Designing a nanobody against a bacterial ferredoxin

The target is a ferredoxin, or possibly one domain of it, from an Acidiferrobacteraceae bacterium. The site lies mostly on strands, with adjoining loops and helical turns, and mixes hydrophobic and acidic side chains.

Target sequence: MTEWVDVVEKNTIEVGEVFVVELEGTDVAIFNVSGEFYAIQDICTHDGSEISTGCVFEHVIECPHHGAQFDIRTGAVLQAPAYEAIRTFPVRVEKGMIQVLNDDGSR

Starting nanobody: DVQLVESGGGLVQPGGSLRLSCAASESFSFSIQAAWYRQGPGEQRELVAVILRTGRTHYADSVKGRFTISRDNAKNMVYLLMSNLRPEDTAVYYCNRGIGGPWGQGTQVTVSS

Co-folded model of the target and the binder:
Amino acid sequence: MTEWVDVVEKNTIEVGEVFVVELEGTDVAIFNVSGEFYAIQDICTHDGSEISTGCVFEHVIECPHHGAQFDIRTGAVLQAPAYEAIRTFPVRVEKGMIQVLNDDGSR
Amino acid sequence: DVQLVESGGGLVQPGGSLRLSCAASESFSFSIQAAWYRQGPGEQRELVAVILRTGRTHYADSVKGRFTISRDNAKNMVYLLMSNLRPEDTAVYYCNRGIGGPWGQGTQVTVSS
């Protein structure tokens, strides 16, 4: 059964920051984008590198290796050389804690 | 494949200080994020301090003002300076990057009068 996993208190991640966690063997990057939290798999779909090492600008994360850009909110590709979206995870804040939905891992 | 080696623990009197160190194998980087956890006798492992990619730090309420996390990205090391130690700080301390992942053996800190 999927369930929400407590990650950290919401004030741990300020606007423009990222927090990385491992959930069931998957690395997940959690971004604070303008006061809203989003979670994407910590991977650049172009070359497999950790996307969390990239530069964040507004809702965009740019891979530091070849400049692929992704929408943090949706995982959508915004700029080549990537052409596949990054997997996203539901995020919520519950009683001051950031929670990520722990998918059953079927994907 | 990943190795984490904590050191610097020991027996100290209440009010004392210790500085913990953590080295990681080259396949494990603290440049994005580094953290210290602790586990007391019969307790669950708890987050003590974290330092983010930006350099900003966050601490558990129980240690705010007494502990300082820092790191040296060039040496791939993370540190925890503990001051004004109390008996309730007695625990095995572990370093890590995030909530999950590999764990080292930890370093024992014992605060006893």
């Amino acid at each position: 059964m999927t369930e929400w996993v407590d990650v950290v208190e919401k004030n741990t991640i300020e606007v423009g920051e990222v927090f990385v966690v491992e959930l069931e063997g998957t690395d997940v990057a959690i971004f604070n984008v303008s006061g809203e939290f989003y979670a994407i798999q910590d991977i650049c779909t172009h070359d497999g590198s950790e996307i969390s090492t990239g530069c964040v600008f507004e809702h965009v994360i740019e891979c530091p290796h070849h400049g692929a850009q992704f929408d943090i909110r949706t995982g959508a590709v915004l700029q080549a050389p990537a052409y596949e979206a990054i997997r996203t995870f539901p995020v919520r804040v519950e009683k001051g804690m950031i929670q990520v939905l722990n998918d059953d891992g079927s994907r | 494949d990943v190795q984490l080696v904590e050191s610097g623990g020991g027996l100290v009197q209440p009010g004392g200080s210790l500085r913990l160190s953590c080295a990681a194998s080259e396949s494990f980087s603290f440049s994005i994020q580094a953290a210290w956890y602790r586990q007391g006798p019969g307790e669950q492992r708890e987050l003590v301090a974290v330092i983010l990619r930006t350099g900003r730090t966050h601490y558990a309420d129980s240690v705010k003002g007494r502990f300082t996390i820092s790191r040296d990205n060039a040496k791939n090391m993370v540190y925890l300076l503990m001051s004004n130690l109390r008996p309730e700080d007695t625990a095995v301390y572990y370093c890590n990057r995030g909530i999950g992942g590999p764990w080292g053996q930890g370093t024992q800190v014992t605060v006893s009068s």

Residues are numbered sequentially along each chain, not by an antibody scheme. All structures and binding outcomes here are computed, and none has been tested by experiment. Each mutant is made from, and compared with, the best design so far, called the reference.

1. Mutant I99P+P102A; predicted target binding is greatly enhanced. The starting nanobody has no reliable placement, whereas P99 in CDR3 now rests against target V7 and V21. A102 makes no lasting contact. Proline's rigid, nonpolar ring plausibly suits these valines, although either mutation could help by reshaping the loop. This mutant becomes the reference.

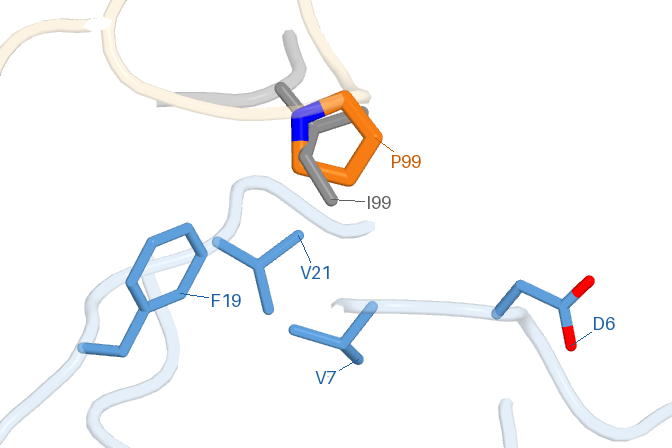
I99P near target V7, F19 and V21, with the old side chain gray, the new one orange and target residues blue. Here and below, any dashes link polar atoms that lie close in one sampled model; the text counts only contacts that most of the models share.

2. With V50Y+G98H, predicted binding weakens sharply. Binder V50 only grazes target T12 and F19, and G98 grazes F19; the mutant has no dependable placement at all. There may be too little room for one or both rings. The reference stays.

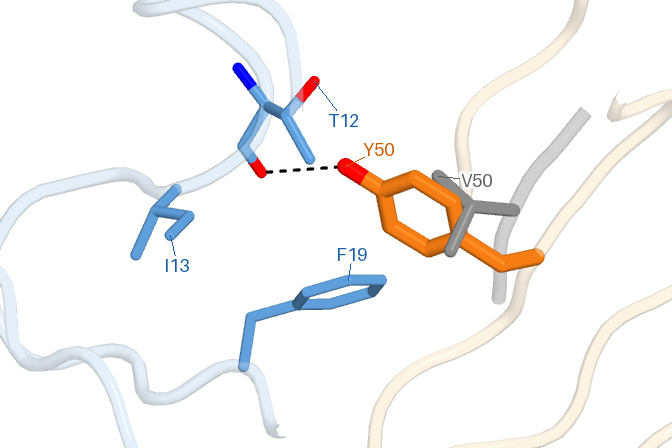
V50Y beside target T12, I13 and F19.

3. Of the reference and Q33K+G101D, the better predicted binder is by far the reference. Binder Q33 in CDR1 lies against target F19 and V20 and hydrogen-bonds to the V20 backbone, while G101 brushes E22. The mutant finds no clear docking position. Lysine may sit poorly on this nonpolar patch, and aspartate may repel E22.

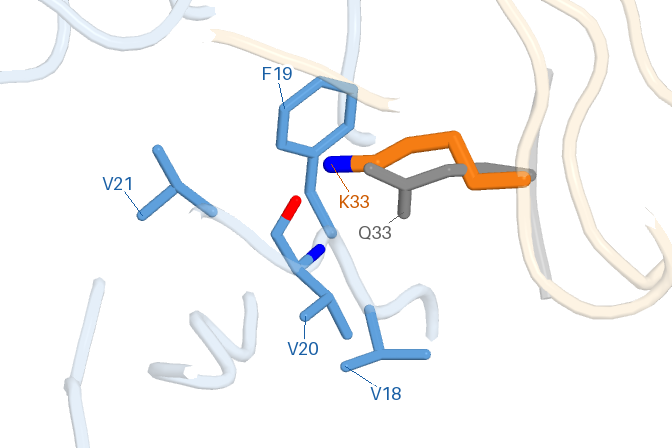
Q33K, laid onto the earlier pose, near target V18, F19, V20 and V21.

4. The S29L+Q33N mutant's engagement with the target is predicted to intensify greatly. L29, like the serine before it, has no steady contact. N33 keeps glutamine's contacts, including the backbone hydrogen bond, and neighboring I32 gains packing against target V18, V20 and T53. The shorter amide may draw CDR1 closer. Both mutations are carried forward.

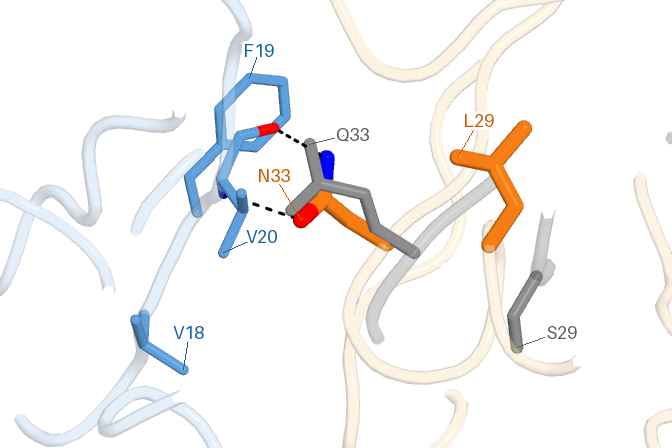
S29L+Q33N with target V18, F19 and V20.

5. F28N+R53K in the binder: a better predicted binder than the reference. Position 28 has no stable contact before or after. K53 in CDR2 retains arginine's packing on target V18 and its hydrogen bonds to the S52 and G54 backbone, and adds contact with target T53. Lysine's smaller tip may fit this corner better, though N28 could contribute indirectly. This is the new reference.

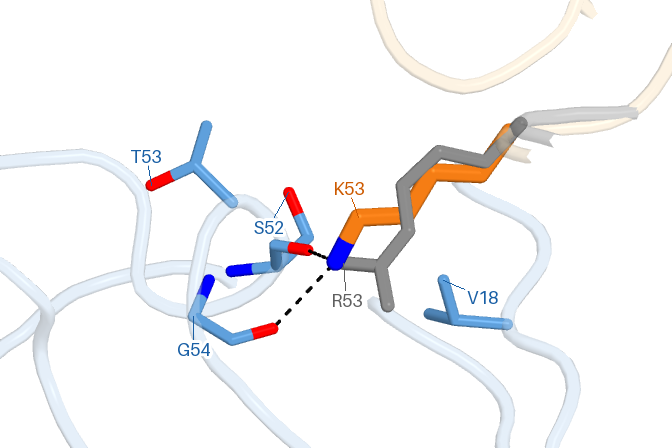
R53K beside target V18, S52, T53 and G54.

6. Mutant R56E+R97H; predicted target binding is greatly diminished. Binder R56 forms salt bridges with target E14 and E17 and hydrogen-bonds to the T12 backbone, while R97 pairs with D27. The mutant cannot be placed reliably, probably because it removes both positive charges and presents an acid to an acidic patch. The reference stands.

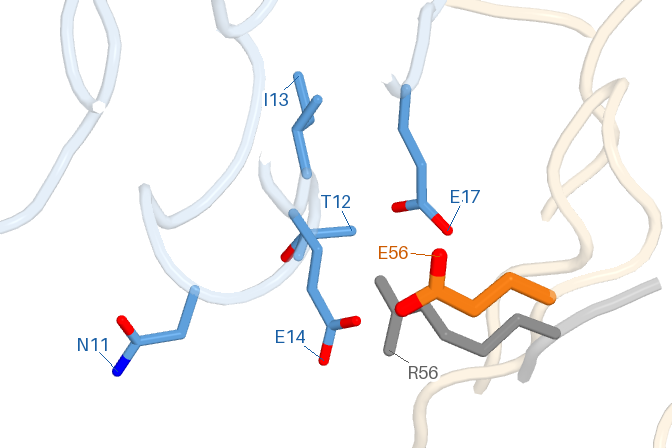
R56E, laid onto the earlier pose, near target T12, E14 and E17.

7. With K53N+G98D, modelled binding weakens greatly. N53 loses all of lysine's contacts, presumably for lack of reach, and D98 presses against the like charge of target E22. Binder R97 gains bonds to E22 and L47 meets V8, but P99 leaves V7, suggesting a shifted interface. Neither mutation is kept.

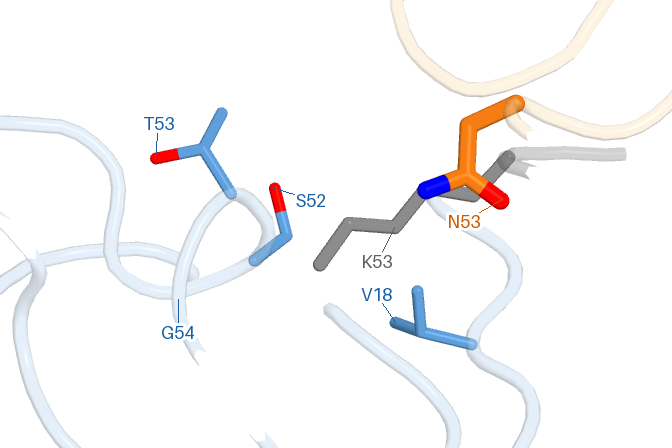
K53N near target V18, S52, T53 and G54.

8. Between the reference and N33Q+A102P, the prediction strongly favors the reference. Q33 keeps the hydrogen bond to target V20 and adds packing there, while P102 makes no steady contact. Binder T54 and P99 gain contacts with target E17 and F19, respectively, and V50 loses T12. These changes do not explain so large a drop. The result agrees with mutant 4 in favoring asparagine, but neither comparison isolates it.

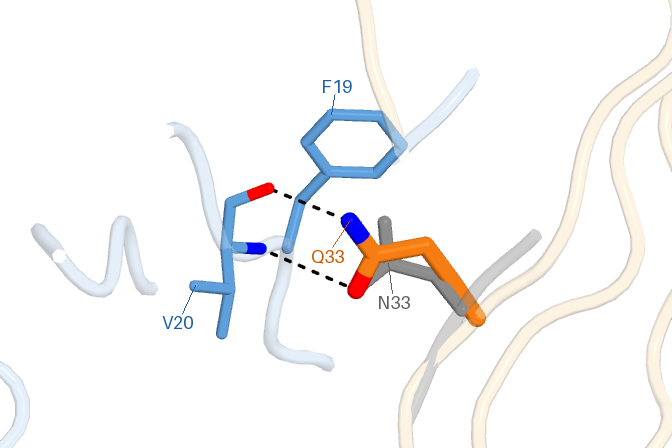
N33Q beside target F19 and V20.

9. The L52F+P99F mutant's engagement is expected to remain about steady. Leucine touches only target F19, whereas F52 also reaches T12, I13 and E17. F99 adds target V5 and L23 to proline's contacts, plus a backbone hydrogen bond with E22. However, binder V50 loses target T12, and K53 loses T53. The rings seem to fit without net benefit, so the reference stays.

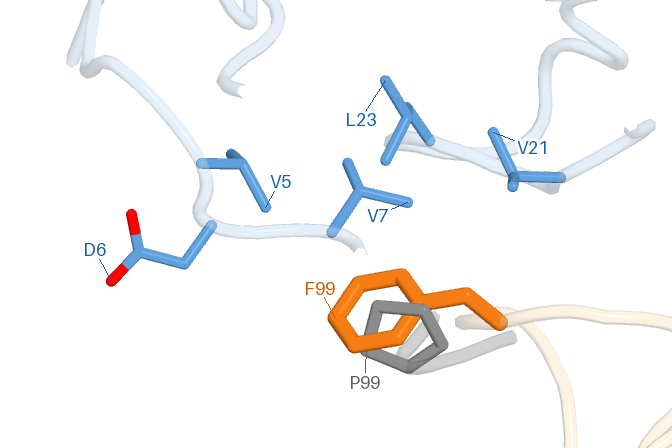
P99F among target V5, V7, V21 and L23.

10. R97P+P99V in the binder: a poorer predicted binder than the reference. P97 gives up the salt bridge to target D27, and V99 lies on V20 instead of V7 and V21. Binder L52 also leaves F19. A new hydrogen bond from the G100 backbone to D27 apparently cannot compensate, and the pair is dropped.

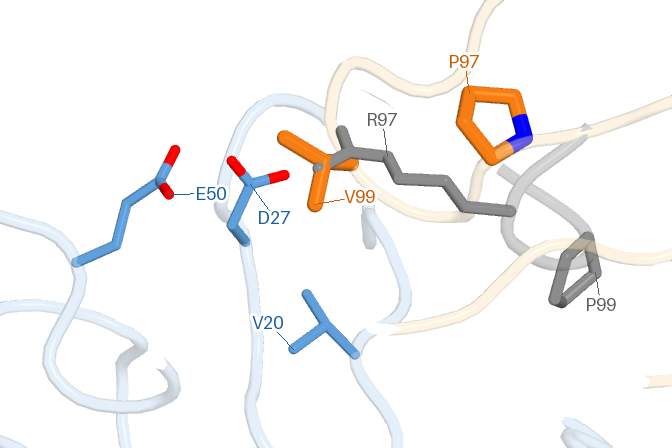
R97P+P99V near target V20, D27 and E50, with the old binder laid onto the new pose.

11. Mutant I32M+N33I; computed target binding is much diminished. Binder I32 sits against target V20, S52 and T53, and N33 bonds to the V20 backbone, but the mutant has no convincing bound position. Isoleucine at 33 offers no side-chain hydrogen bond, and methionine may be too long at 32. The reference is unchanged.

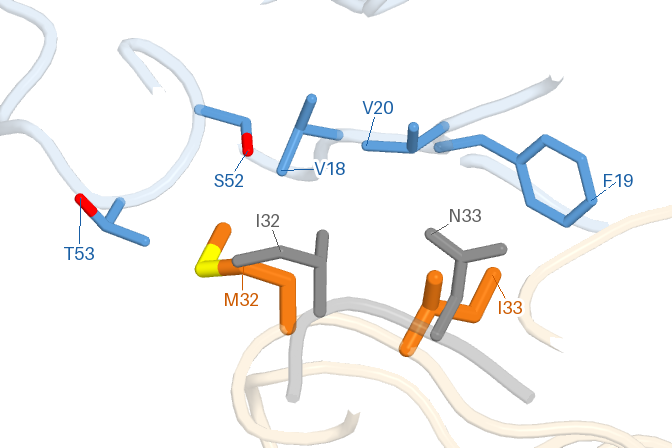
I32M+N33I with target F19, V20, S52 and T53.

12. With I32P+R56Q, predicted binding falls steeply. P32 trades target T53 for V18. Q56 hydrogen-bonds to E14 but lacks arginine's salt bridges and its bond to T12. Binder L52 and H58 also lose target F19 and N11, respectively. Lost charge pairing is a plausible cause, though proline may also distort CDR1. Both mutations are discarded.

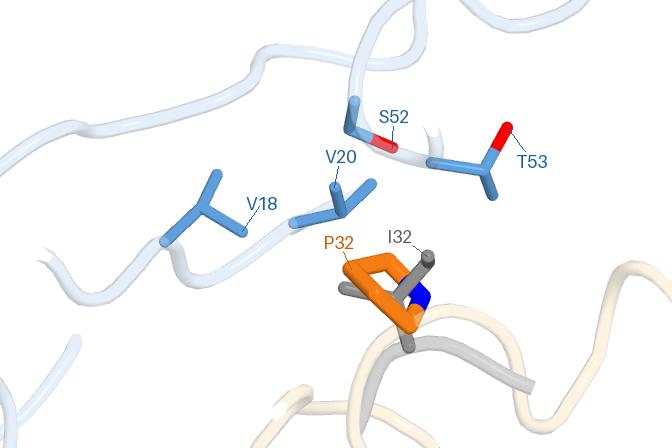
I32P beside target V18, V20, S52 and T53.

13. Of the reference and K53R+R97Q, the better modelled binder is the reference. R53 keeps the backbone hydrogen bonds but loses target T53, reversing the change in mutant 5. Neutral Q97 leans on V20 rather than pairing with D27. Either loss could account for the decline.

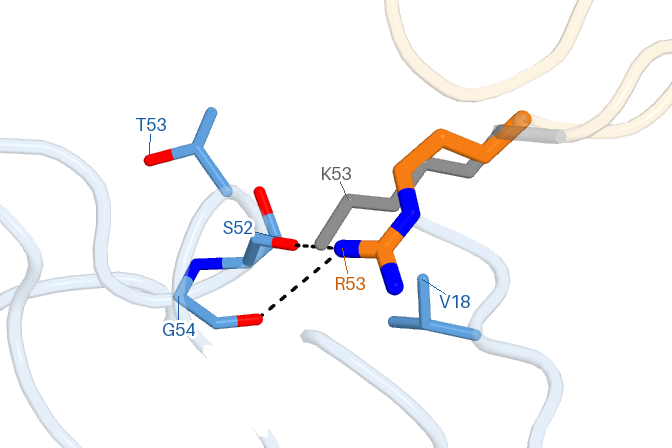
K53R with target V18, S52, T53 and G54.

14. The I32K+L52T mutant's engagement is predicted to fade severely. Binder I32 and L52 cover target V20 and F19, respectively, and without them no trustworthy placement emerges. A charged lysine and a small polar threonine are probably poor partners for this hydrophobic strand. The reference stays.

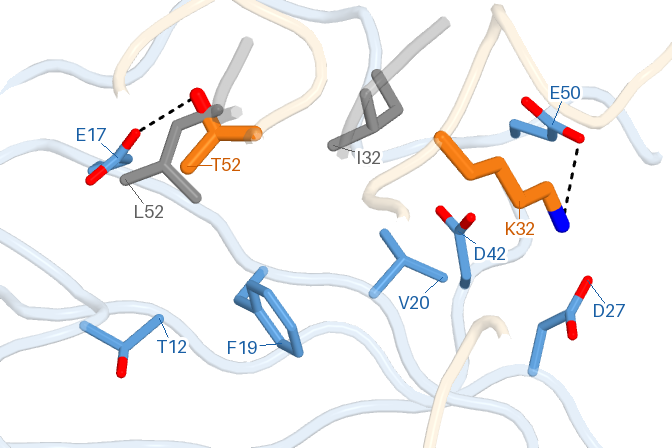
I32K+L52T near target E17, F19, V20 and E50.

15. I32T+G100Y in the binder: predicted to be on par with the reference. T32 holds target V20 and S52 but loses T53. Where glycine only skims V21 and E22, Y100 contacts V5, D6 and L23 and hydrogen-bonds to the D6 backbone. Binder L52 loses target F19, and K53 loses T53. Gains and losses may cancel, and the reference is retained.

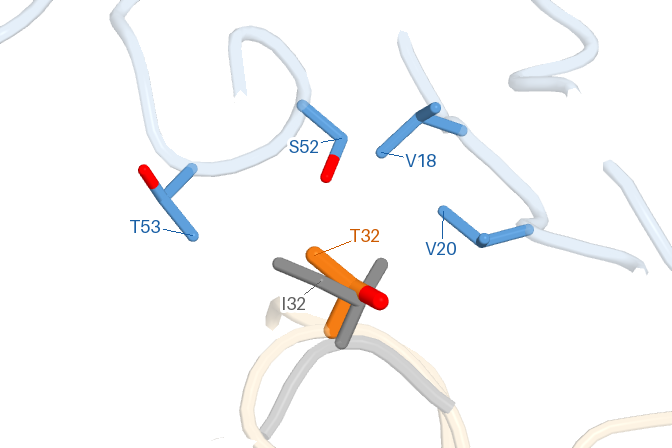
I32T near target V18, V20, S52 and T53.

16. Mutant I32F+G101W; predicted target binding is greatly diminished. Large rings replace the isoleucine on target V20, S52 and T53 and the glycine beside E22, leaving no well-defined complex. Crowding at either position, or lost flexibility in CDR3, may be responsible. Neither mutation is adopted.

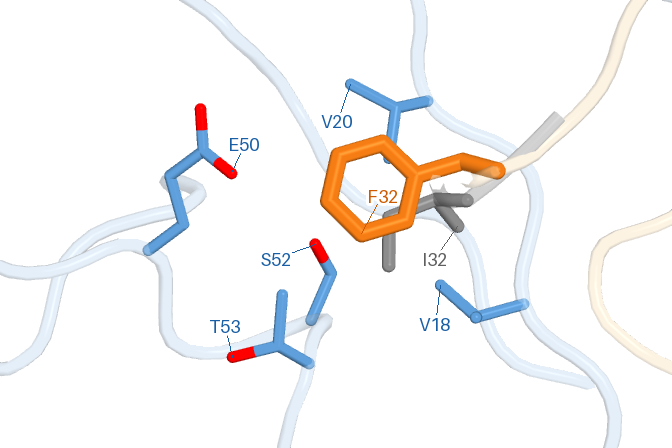
I32F among target V20, E50, S52 and T53.

The best design overall is mutant 5, which carries F28N+S29L+Q33N+R53K+I99P+P102A. Its interface is confidently modelled, and it is predicted to bind far better than the start.

Final sequence: DVQLVESGGGLVQPGGSLRLSCAASESNLFSINAAWYRQGPGEQRELVAVILKTGRTHYADSVKGRFTISRDNAKNMVYLLMSNLRPEDTAVYYCNRGPGGAWGQGTQVTVSS

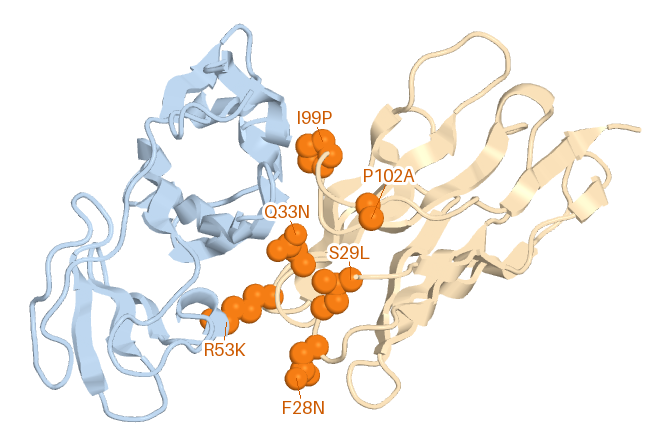
The final complex, with the target pale blue, the binder pale orange and side chains that differ from the start as orange spheres.

What does this target want? Because the mutations come in pairs, preferences at single positions are inferences. In the center, the predictions favor compact side chains: binder I32 on target V20, S52 and T53, the short amide N33 at the V20 backbone, L52 on F19, and P99 on V7 and V21. Binder V50 and H58 add support at target T12.

Around this center they favor long, positive side chains: K53 reaching the backbone of target S52 and G54, R56 pairing with E14 and E17, and R97 pairing with D27. They disfavor removing those charges, placing acids near target E14, E17 or E22, and putting bulk or charge at binder position 32. Aromatic rings at binder positions 52, 99 and 100 appear tolerated, but in the pairs tried, their extra contact brings no predicted gain.